# Side-chain recognition between a helical minibinder and a SocA-like Panacea domain

The target is an antitoxin SocA-like Panacea domain-containing protein from the Burkholderia cepacia complex, possibly represented here by a single domain.

Target sequence: MFPHLYNARKALDATAYLMNQAGGAMRLTVLERLLYLAERESFKSSGLPLTGDNLVSFENGPALWHTHQRLVGEVPDWRSLMSNLPDRYVAMRQKLMPEKWEPYFERHTVLSRADVNVLQSVWGDYGELPVPRLIEAVQSECKEWDPASDETTISHKQLFRALEFSPAEIEGVLIQLEEIDSLNQLTAESAS

Its binding site is assembled from short strands, loops and helical segments. Small residues in the stretch from Gln21 to Arg27 adjoin a second stretch, Leu85 to Glu99, which mixes hydrophobic and polar side chains. Glu128 to Pro132 form one flank.

The binder is a helical miniprotein of 86 residues that engages this site mainly through helices 1 and 2.

Starting binder: SSDDDDESAADLAVLRQLLDEAEDSGDEDIVFAAIAIFMLMKRRGFPPDEDTRERLRELLLSFRENNPDFDYYVDEFYKAEEEDEQ

In silico complex, binder last:
């Protein structure tokens, strides 16, 4: 419901952050679960999105939709930055080499300090879990996920209920998201 | 555990595929991906077998001859091998 909420540059930087923690490559399913958990944690801790992506239920777990499209190559925006490897692994290409990435985060990233704190927390809690343990943790924690779903949208309202926000908190966050979406729309129209 | 064995077998299969592809194509991004999978395996405590590690070593040294950016990856490879010996 928020067509202008997605911030693709923050999504890229968050993805690169997690992949750098992993050493440059990781399983796609792990990366997608960690990104979803980071979006979820951002809402939980501050009421603000990390990426502003749409939330979806896949058979194997929840994910971020527009980010997924870029990771699997359906949207070509990240083809020069990342590659899809056999057996659904994903890797950063050489120009995002780990040695060059730390100075990038210090000087040029669009991630706020709060965004980095969320990513650090998610990596610390989940980033080194065995894949089956990560999958179990996500399926246990994310009550908004529907395992019977075939690419069904998870509404932000469903997420906030699963996070146990009160009805007043839910309404307040939704109003805030609408305001961000409207501002982003105005910015996009001005730049075009 | 059997979960760890399954993950290590999957990682090893991908690493071997990448080594095959890098040896055939000479694609530097594939070599980078191979070292990244190797590092993943090392961090999880399931390093690849000696023959696979030797293939990666030879490939890295070959690419370094023509691209000094690979000095970083050669150094990281040898650091990882030394840590296992301790």
């Amino acid at each position: 419901m928020f067509p202008h909420l997605y911030n693709a540059r923050k999504a890229l930087d968050a993805t690169a952050y997690l992949m750098n923690q992993a050493g440059g490559a990781m399983r796609l399913t792990v990366l997608e679960r960690l990104l979803y958990l980071a979006e979820r944690e951002s809402f939980k801790s501050s009421g603000l999105p990390l990426t502003g992506d749409n939330l979806v239920s896949f058979e194997n777990g929840p994910a971020l939709w527009h980010t997924h499209q870029r990771l699997v190559g359906e949207v070509p925006d990240w083809r020069s930055l990342m590659s899809n490897l056999p057996d659904r692994y994903v890797a950063m290409r050489q120009k995002l080499m780990p040695e060059k990435w730390e100075p990038y985060f210090e000087r040029h990233t669009v991630l706020s300090r709060a965004d980095v704190n969320v990513l650090q927390s998610v990596w610390g809690d989940y980033g080194e879990l065995p894949v089956p343990r990560l999958i179990e943790a996500v399926q246990s924690e994310c009550k908004e996920w529907d395992p019977a779903s075939d690419e069904t949208t998870i509404s932000h309202k469903q997420l906030f209920r699963a996070l146990e926000f009160s009805p007043a908190e839910i309404e307040g966050v939704l109003i805030q998201l609408e305001e961000i979406d409207s501002l982003n729309q105005l910015t996009a129209e001005s730049a075009s | 555990s059997s979960d760890d064995d399954d993950e290590s077998a999957a990682d090893l299969a991908v690493l071997r595929q990448l080594l095959d592809e890098a040896e055939d194509s000479g694609d530097e991004d594939i070599v980078f991906a191979a070292i990244a999978i190797f590092m993943l395996m090392k961090r999880r405590g399931f390093p690849p077998d000696e023959d696979t590690r030797e293939r990666l070593r030879e490939l890295l040294l070959s690419f370094r001859e023509n691209n000094p950016d690979f000095d970083y990856y050669v150094d990281e490879f040898y650091k990882a091998e030394e840590e296992d010996e301790q």

Every structure and effect on binding described here is an estimate from structure prediction, and none has been measured. Each trial alters the best design so far, called the template, and is judged against it. All substitutions are in the binder.

## Trial 1: V14Y + L40F

Binder Val14, in helix 1, packs against the target's Asp87 and Tyr89, while Leu40, in helix 2, only grazes Tyr89. Both become aromatic. The pair is predicted to destabilize the complex greatly, and the starting design remains the template.

No reliable binding geometry emerges. Larger rings may crowd the space around Tyr89, although either substitution alone could be responsible.

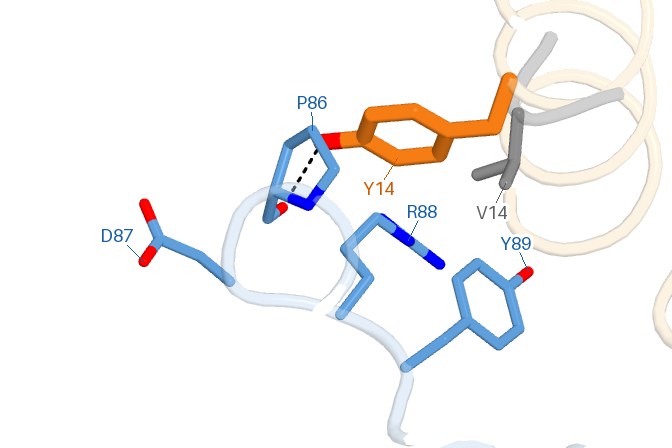
V14Y beside target Pro86, Asp87, Arg88 and Tyr89, with the old side chain gray, the new one orange and target residues blue. Here and below, any dashes link polar atoms that lie close in one sampled model; the discussion ignores those that don't recur across predictions.

## Trial 2: D29P + A33F

In binder helix 2, Asp29 forms a salt bridge with target Arg93 and a hydrogen bond to the backbone of Gln94. Ala33 rests on target Leu85. Replacing them with proline and phenylalanine is strongly disfavored by the calculation, and neither change is kept.

The binder cannot be placed with confidence. Proline removes the carboxylate and constrains the backbone, while phenylalanine needs far more room than a methyl group. Both are plausible causes.

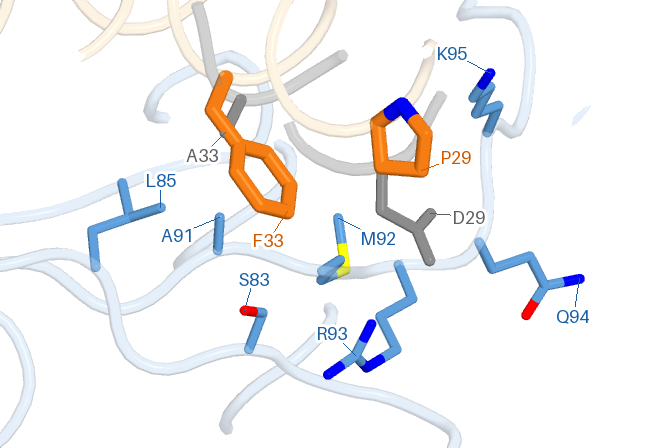
D29P + A33F near target Leu85, Ala91, Met92, Arg93 and Gln94.

## Trial 3: D4R

Binder Asp4, near the start of helix 1, makes only marginal contact with target Pro130. With arginine in its place, predicted affinity is higher, and D4R enters the template.

Arg4 packs on Pro130. Its long aliphatic stem probably reaches a ring that the short aspartate could scarcely cover. A positive charge may also suit the nearby target Glu128, though no salt bridge appears.

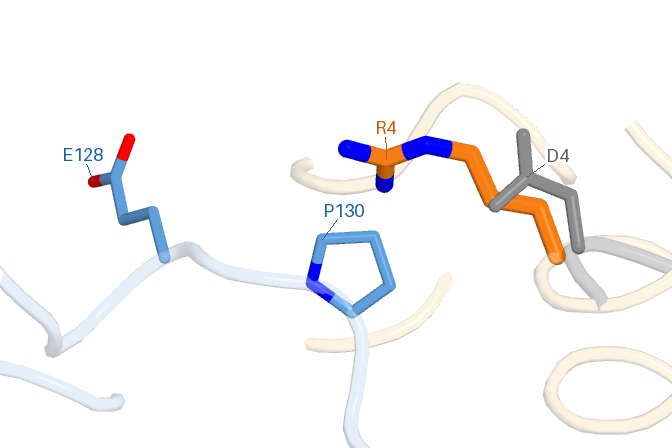
D4R with target Glu128 and Pro130.

## Trial 4: R44M

Arg44, in binder helix 2, lies close to the like charge of target Arg27. Methionine offers a long side chain without that charge. The substitution is predicted to be severely damaging and is discarded.

The variant has no dependable pose, and the template's contacts do not explain why. In the starting design, Arg44 donates a hydrogen bond to the backbone of target Leu129, so it may have a polar role that methionine cannot fill.

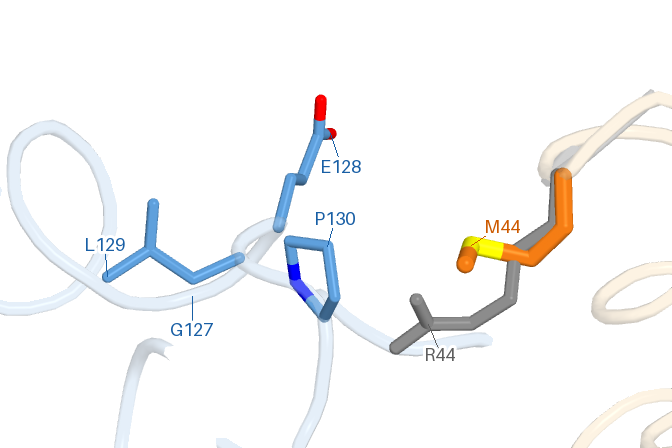
R44M, laid onto the earlier design's pose, near target Gly127, Glu128, Leu129 and Pro130.

## Trial 5: E7N + R43K

Binder Glu7, in helix 1, packs against target Arg27, Pro130 and Val131 and makes backbone-mediated hydrogen bonds with Arg27 and Val131. Arg43, in helix 2, touches target Ala22 and bonds to its backbone. With asparagine and lysine at these positions, predicted affinity is much lower, so the template stands.

The model finds no convincing arrangement of the chains. Asparagine is shorter than glutamate and uncharged, and may fail to sustain its network, but this trial cannot exclude an effect of the lysine.

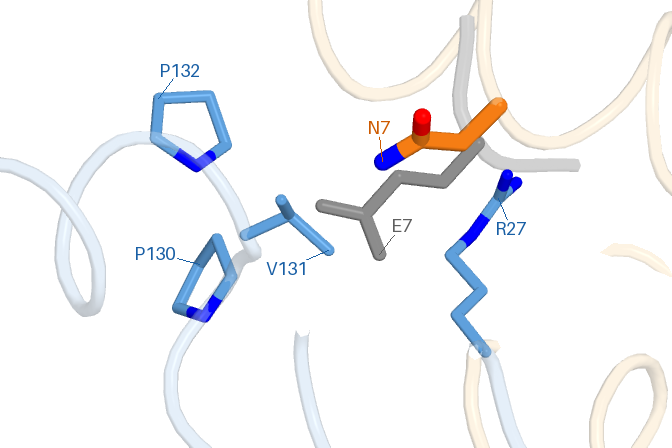
E7N among target Arg27, Pro130, Val131 and Pro132.

## Trial 6: D3E + E7D

Binder Asp3 packs on target Pro132, a helical turn away from Glu7 and its contacts with Arg27, Pro130 and Val131. The substitutions lengthen one acid and shorten the other. The calculation heavily disfavors the exchange, and it is dropped.

Again the binding mode is unresolved. Since both charges are preserved, geometry is the likelier cause. Aspartate at position 7 may fall short of the target backbone, though D3E could also contribute.

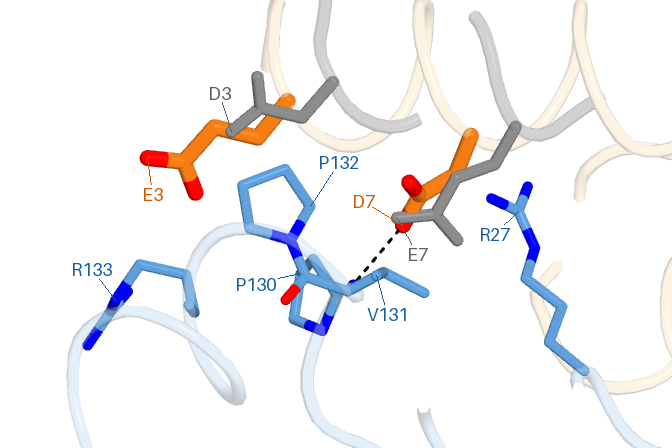
D3E + E7D near target Arg27, Pro130, Val131, Pro132 and Arg133.

## Trial 7: D29E

Binder Asp29, which pairs with target Arg93 and bonds to the Gln94 backbone, is extended by one methylene group. This is predicted to stabilize the complex, and Glu29 is carried forward.

The glutamate keeps the backbone hydrogen bond and packs on both Arg93 and Gln94, although the salt bridge is no longer seen. Farther along the helix, binder Arg43 gains a hydrogen bond to the backbone of target Gln21. The added reach may let helix 2 settle more comfortably.

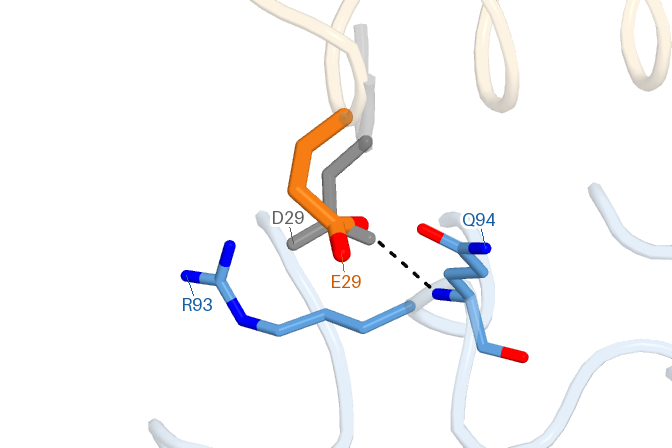
D29E beside target Arg93 and Gln94.

## Trial 8: L18Y

Leu18, in binder helix 1, makes a nonpolar contact with target Leu85. Changing it to tyrosine is predicted to be highly damaging, and leucine is retained.

No trustworthy complex is obtained. The rigid ring and polar hydroxyl probably fit poorly where a branched aliphatic side chain meets another leucine.

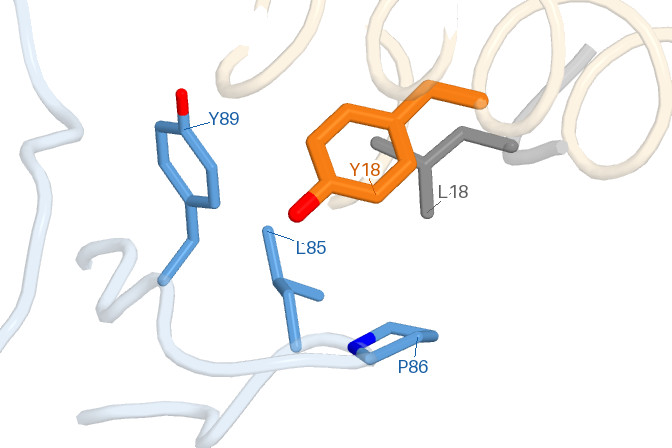
L18Y with target Leu85, Pro86 and Tyr89.

## Trial 9: A36F + R43K

In binder helix 2, Ala36 lies against target Gly24 and Ala25. Arg43 now bonds to the backbone of target Gln21 and forms a salt bridge with Glu128. Phenylalanine and lysine together are predicted to be advantageous, and both join the template.

Phe36 keeps the alanine's contacts and extends to target Met97. Lys43 packs on target Ala22 and Gly23 without the arginine's polar bonds, and binder Glu29 loses its bond to the Gln94 backbone. Glycine leaves the target backbone exposed, offering a ring a surface to cover, but the credit cannot be divided between the substitutions. The acceptance of Lys43 here does point to E7N as the likelier problem in trial 5.

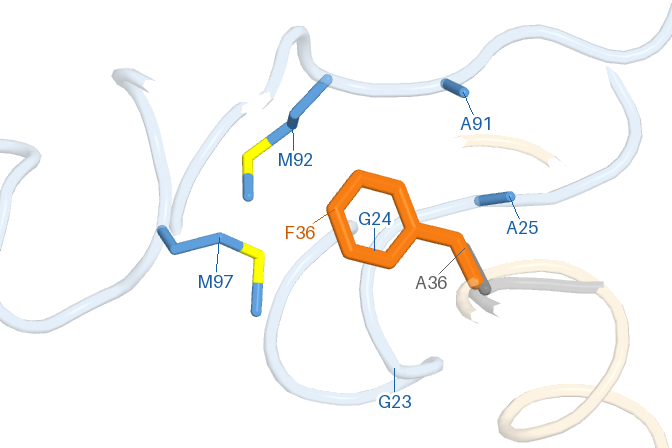
A36F near target Gly23, Gly24, Ala25, Ala91, Met92 and Met97.

## Trial 10: E29K

In the current template, binder Glu29 only brushes target Arg93 and Gln94. Lysine reverses its charge. Predicted affinity is far lower, and the glutamate stays.

The variant cannot be docked reliably. Repulsion from Arg93 is a reasonable inference, given that both acids are accommodated here. Charge can matter even where direct contact is slight.

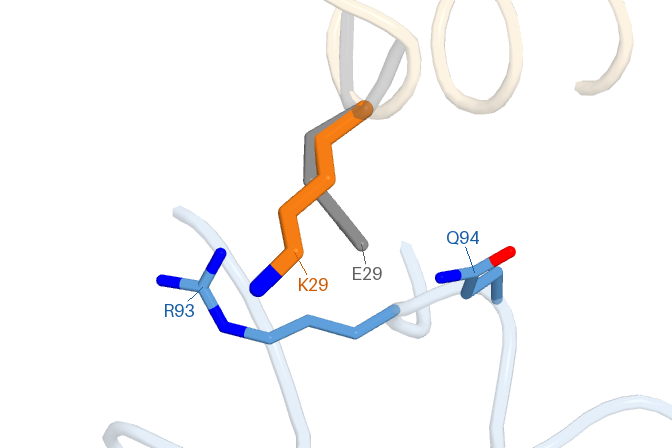
E29K, laid onto the earlier design's pose, beside target Arg93 and Gln94.

## Trial 11: F32V + Y78E

Binder Phe32, in helix 2, now makes little contact with target Gln94, and Tyr78, in helix 4, has no consistent partner on the target. They become valine and glutamate. The calculation favors the pair, which is adopted into the template.

Val32 packs on Gln94, and binder Phe36 shifts from target Met97 to Met92. Glu78 stays out of steady contact. The smaller valine may give the neighboring ring room to settle, although an indirect effect of Y78E is also possible.

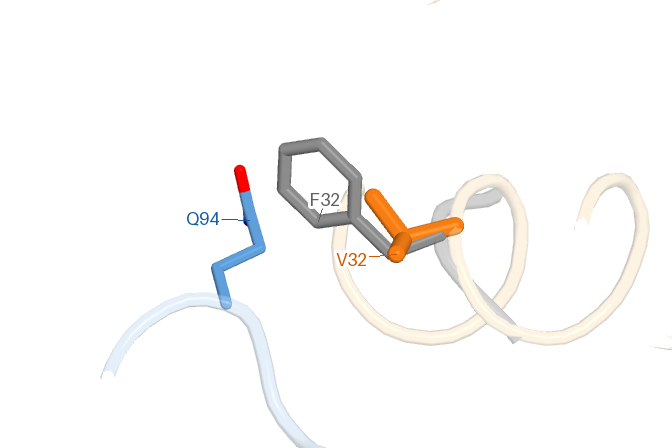
F32V beside target Gln94.

## Trial 12: E7Y + V14L

Binder Glu7 retains its backbone-mediated bonds with target Arg27 and Val131 and packs on Pro130 and Val131. Val14 sits against target Pro86, Asp87 and Tyr89. Tyrosine and leucine in their places are predicted to destabilize the complex sharply and are not retained.

The pose becomes uncertain. Every variant that replaces Glu7 or enlarges Val14 has fared this way, suggesting exacting requirements at both positions, but none of these substitutions has been tested alone.

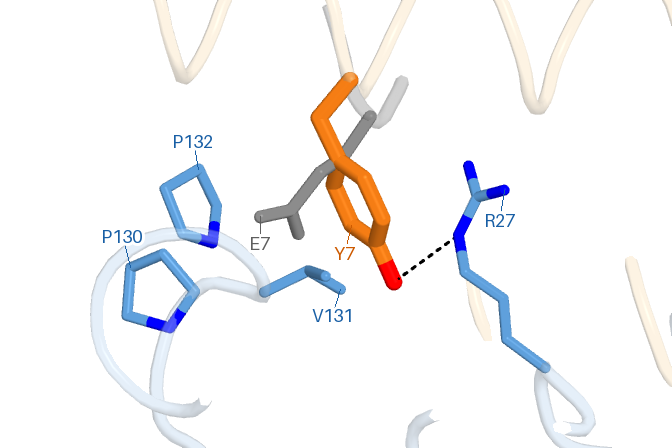
E7Y among target Arg27, Pro130, Val131 and Pro132.

## Trial 13: F36K

Binder Phe36 covers target Gly24, Ala25 and Met92. Exchanging its ring for a flexible, charged lysine leaves predicted affinity essentially unchanged, and the template keeps phenylalanine.

Lys36 packs on Gly24 and hydrogen-bonds to the backbones of Met92 and Gln94. Elsewhere, binder Arg4 loses contact with target Pro130, and binder Tyr72 with target Glu99. The new bonds appear to offset the lost packing, so an aromatic ring is evidently only one option here.

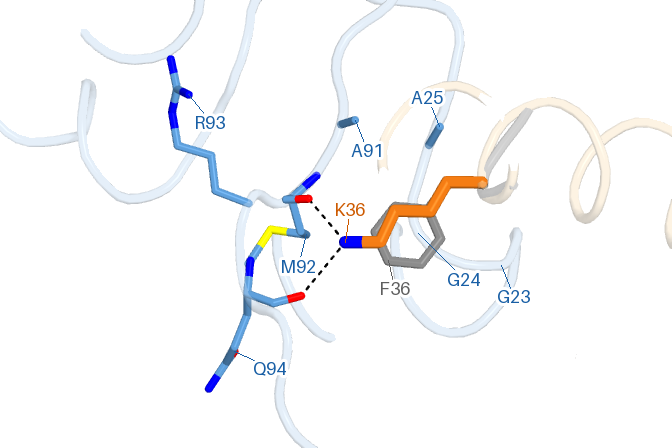
F36K near target Gly24, Ala25, Met92, Arg93 and Gln94.

## Trial 14: A13N + D24R

Neither Ala13 nor Asp24, both in binder helix 1, touches the target consistently. Asparagine and arginine are predicted to be tolerated without a clear gain, so they are not carried forward.

Asn13 and binder Gln17 now hydrogen-bond to target Asp87, while Arg24 finds no steady partner and binder Glu7 loses its packing on target Pro130. Hydrogen bonds at an exposed rim may add little because they replace bonds to water.

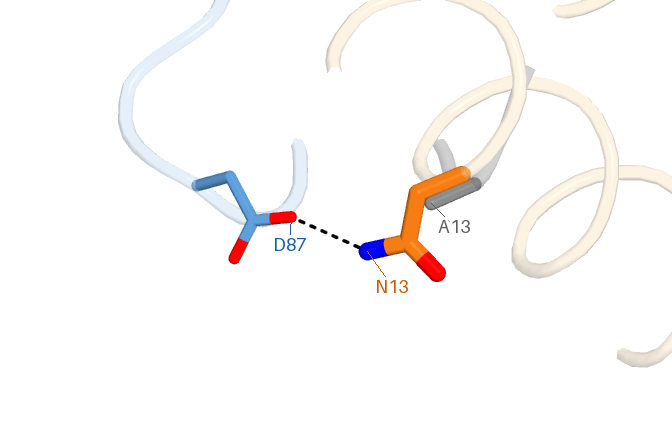
A13N beside target Asp87.

## Trial 15: L40A + Y72S

Binder Leu40 now packs on target Tyr89, and Tyr72, in helix 4, on target Glu99. Both are trimmed to small side chains. Predicted affinity is lower, and the template is unchanged.

Ala40 only skims target Ala22, Gly23 and Ala25, and Ser72 scarcely reaches Met97. Binder Asp11 loses its salt bridge with target Arg27 and its backbone-mediated bond with Tyr89, while binder Arg4 leaves Pro130. Removing bulk seems to loosen the wider interface, though the share of each substitution is unknown.

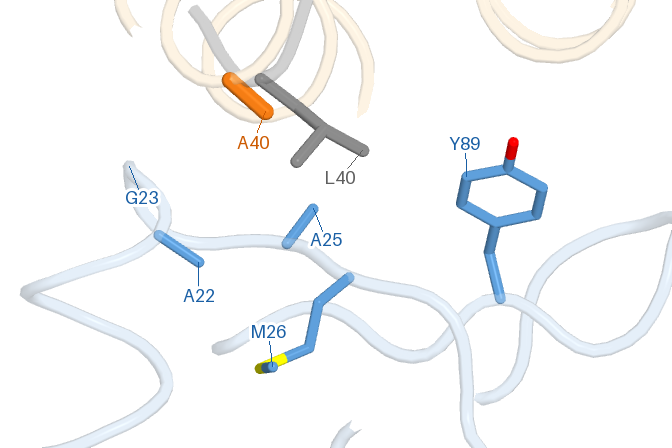
L40A near target Ala22, Gly23, Ala25, Met26 and Tyr89.

## Trial 16: A33S

Binder Ala33 rests against target Leu85, and serine adds a hydroxyl to it. The calculation rates the variant about level with the template, which keeps alanine.

Ser33 preserves the Leu85 contact. Considered with the phenylalanine variant of trial 2, this suggests that small size may matter more here than strict hydrophobicity.

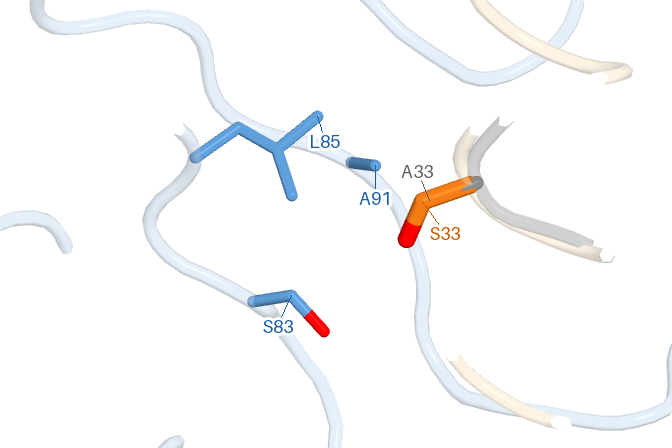
A33S with target Ser83, Leu85 and Ala91.

## The resulting design

The best design is the template established in trial 11, carrying D4R + D29E + F32V + A36F + R43K + Y78E. Its predicted affinity is far higher than that of the starting binder, and its interface is modelled with confidence.

Final binder: SSDRDDESAADLAVLRQLLDEAEDSGDEEIVVAAIFIFMLMKKRGFPPDEDTRERLRELLLSFRENNPDFDYYVDEFEKAEEEDEQ

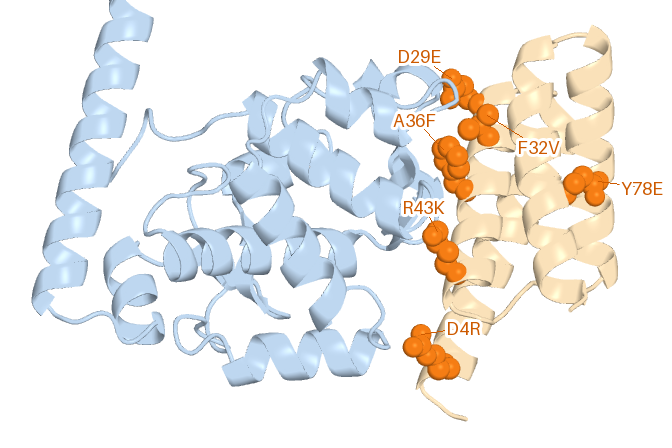
The whole final complex, with the target pale blue, the binder pale orange and the side chains that differ from the start shown as orange spheres.

## What the target asks of a binder

On binder helix 1, the predictions favor glutamate at position 7, bonding with target Arg27 and Val131, and arginine at position 4, lying on target Pro130. Binder Asp11 completes this polar region by pairing with Arg27 and hydrogen-bonding to Tyr89.

Around target Leu85 and Tyr89, the favored side chains are aliphatic and closely sized: binder Val14, Leu18, Ile37 and Leu40, with alanine or serine at position 33. Along helix 2, the calculation prefers an acid at position 29, glutamate above aspartate, near target Arg93 and Gln94. It also favors a design with compact Val32 beside a long residue at position 36, either phenylalanine for packing or lysine for backbone bonds. Lys43 is accommodated against target Ala22 and Gly23.

The predictions argue most directly against tyrosine at binder position 18, lysine at 29 and methionine in place of Arg44. Paired substitutions also counsel against replacing Glu7, enlarging Val14, introducing Pro29 with Phe33, or trimming Leu40 and Tyr72 together. Extra hydrogen bonds to target Asp87 bring no evident predicted gain.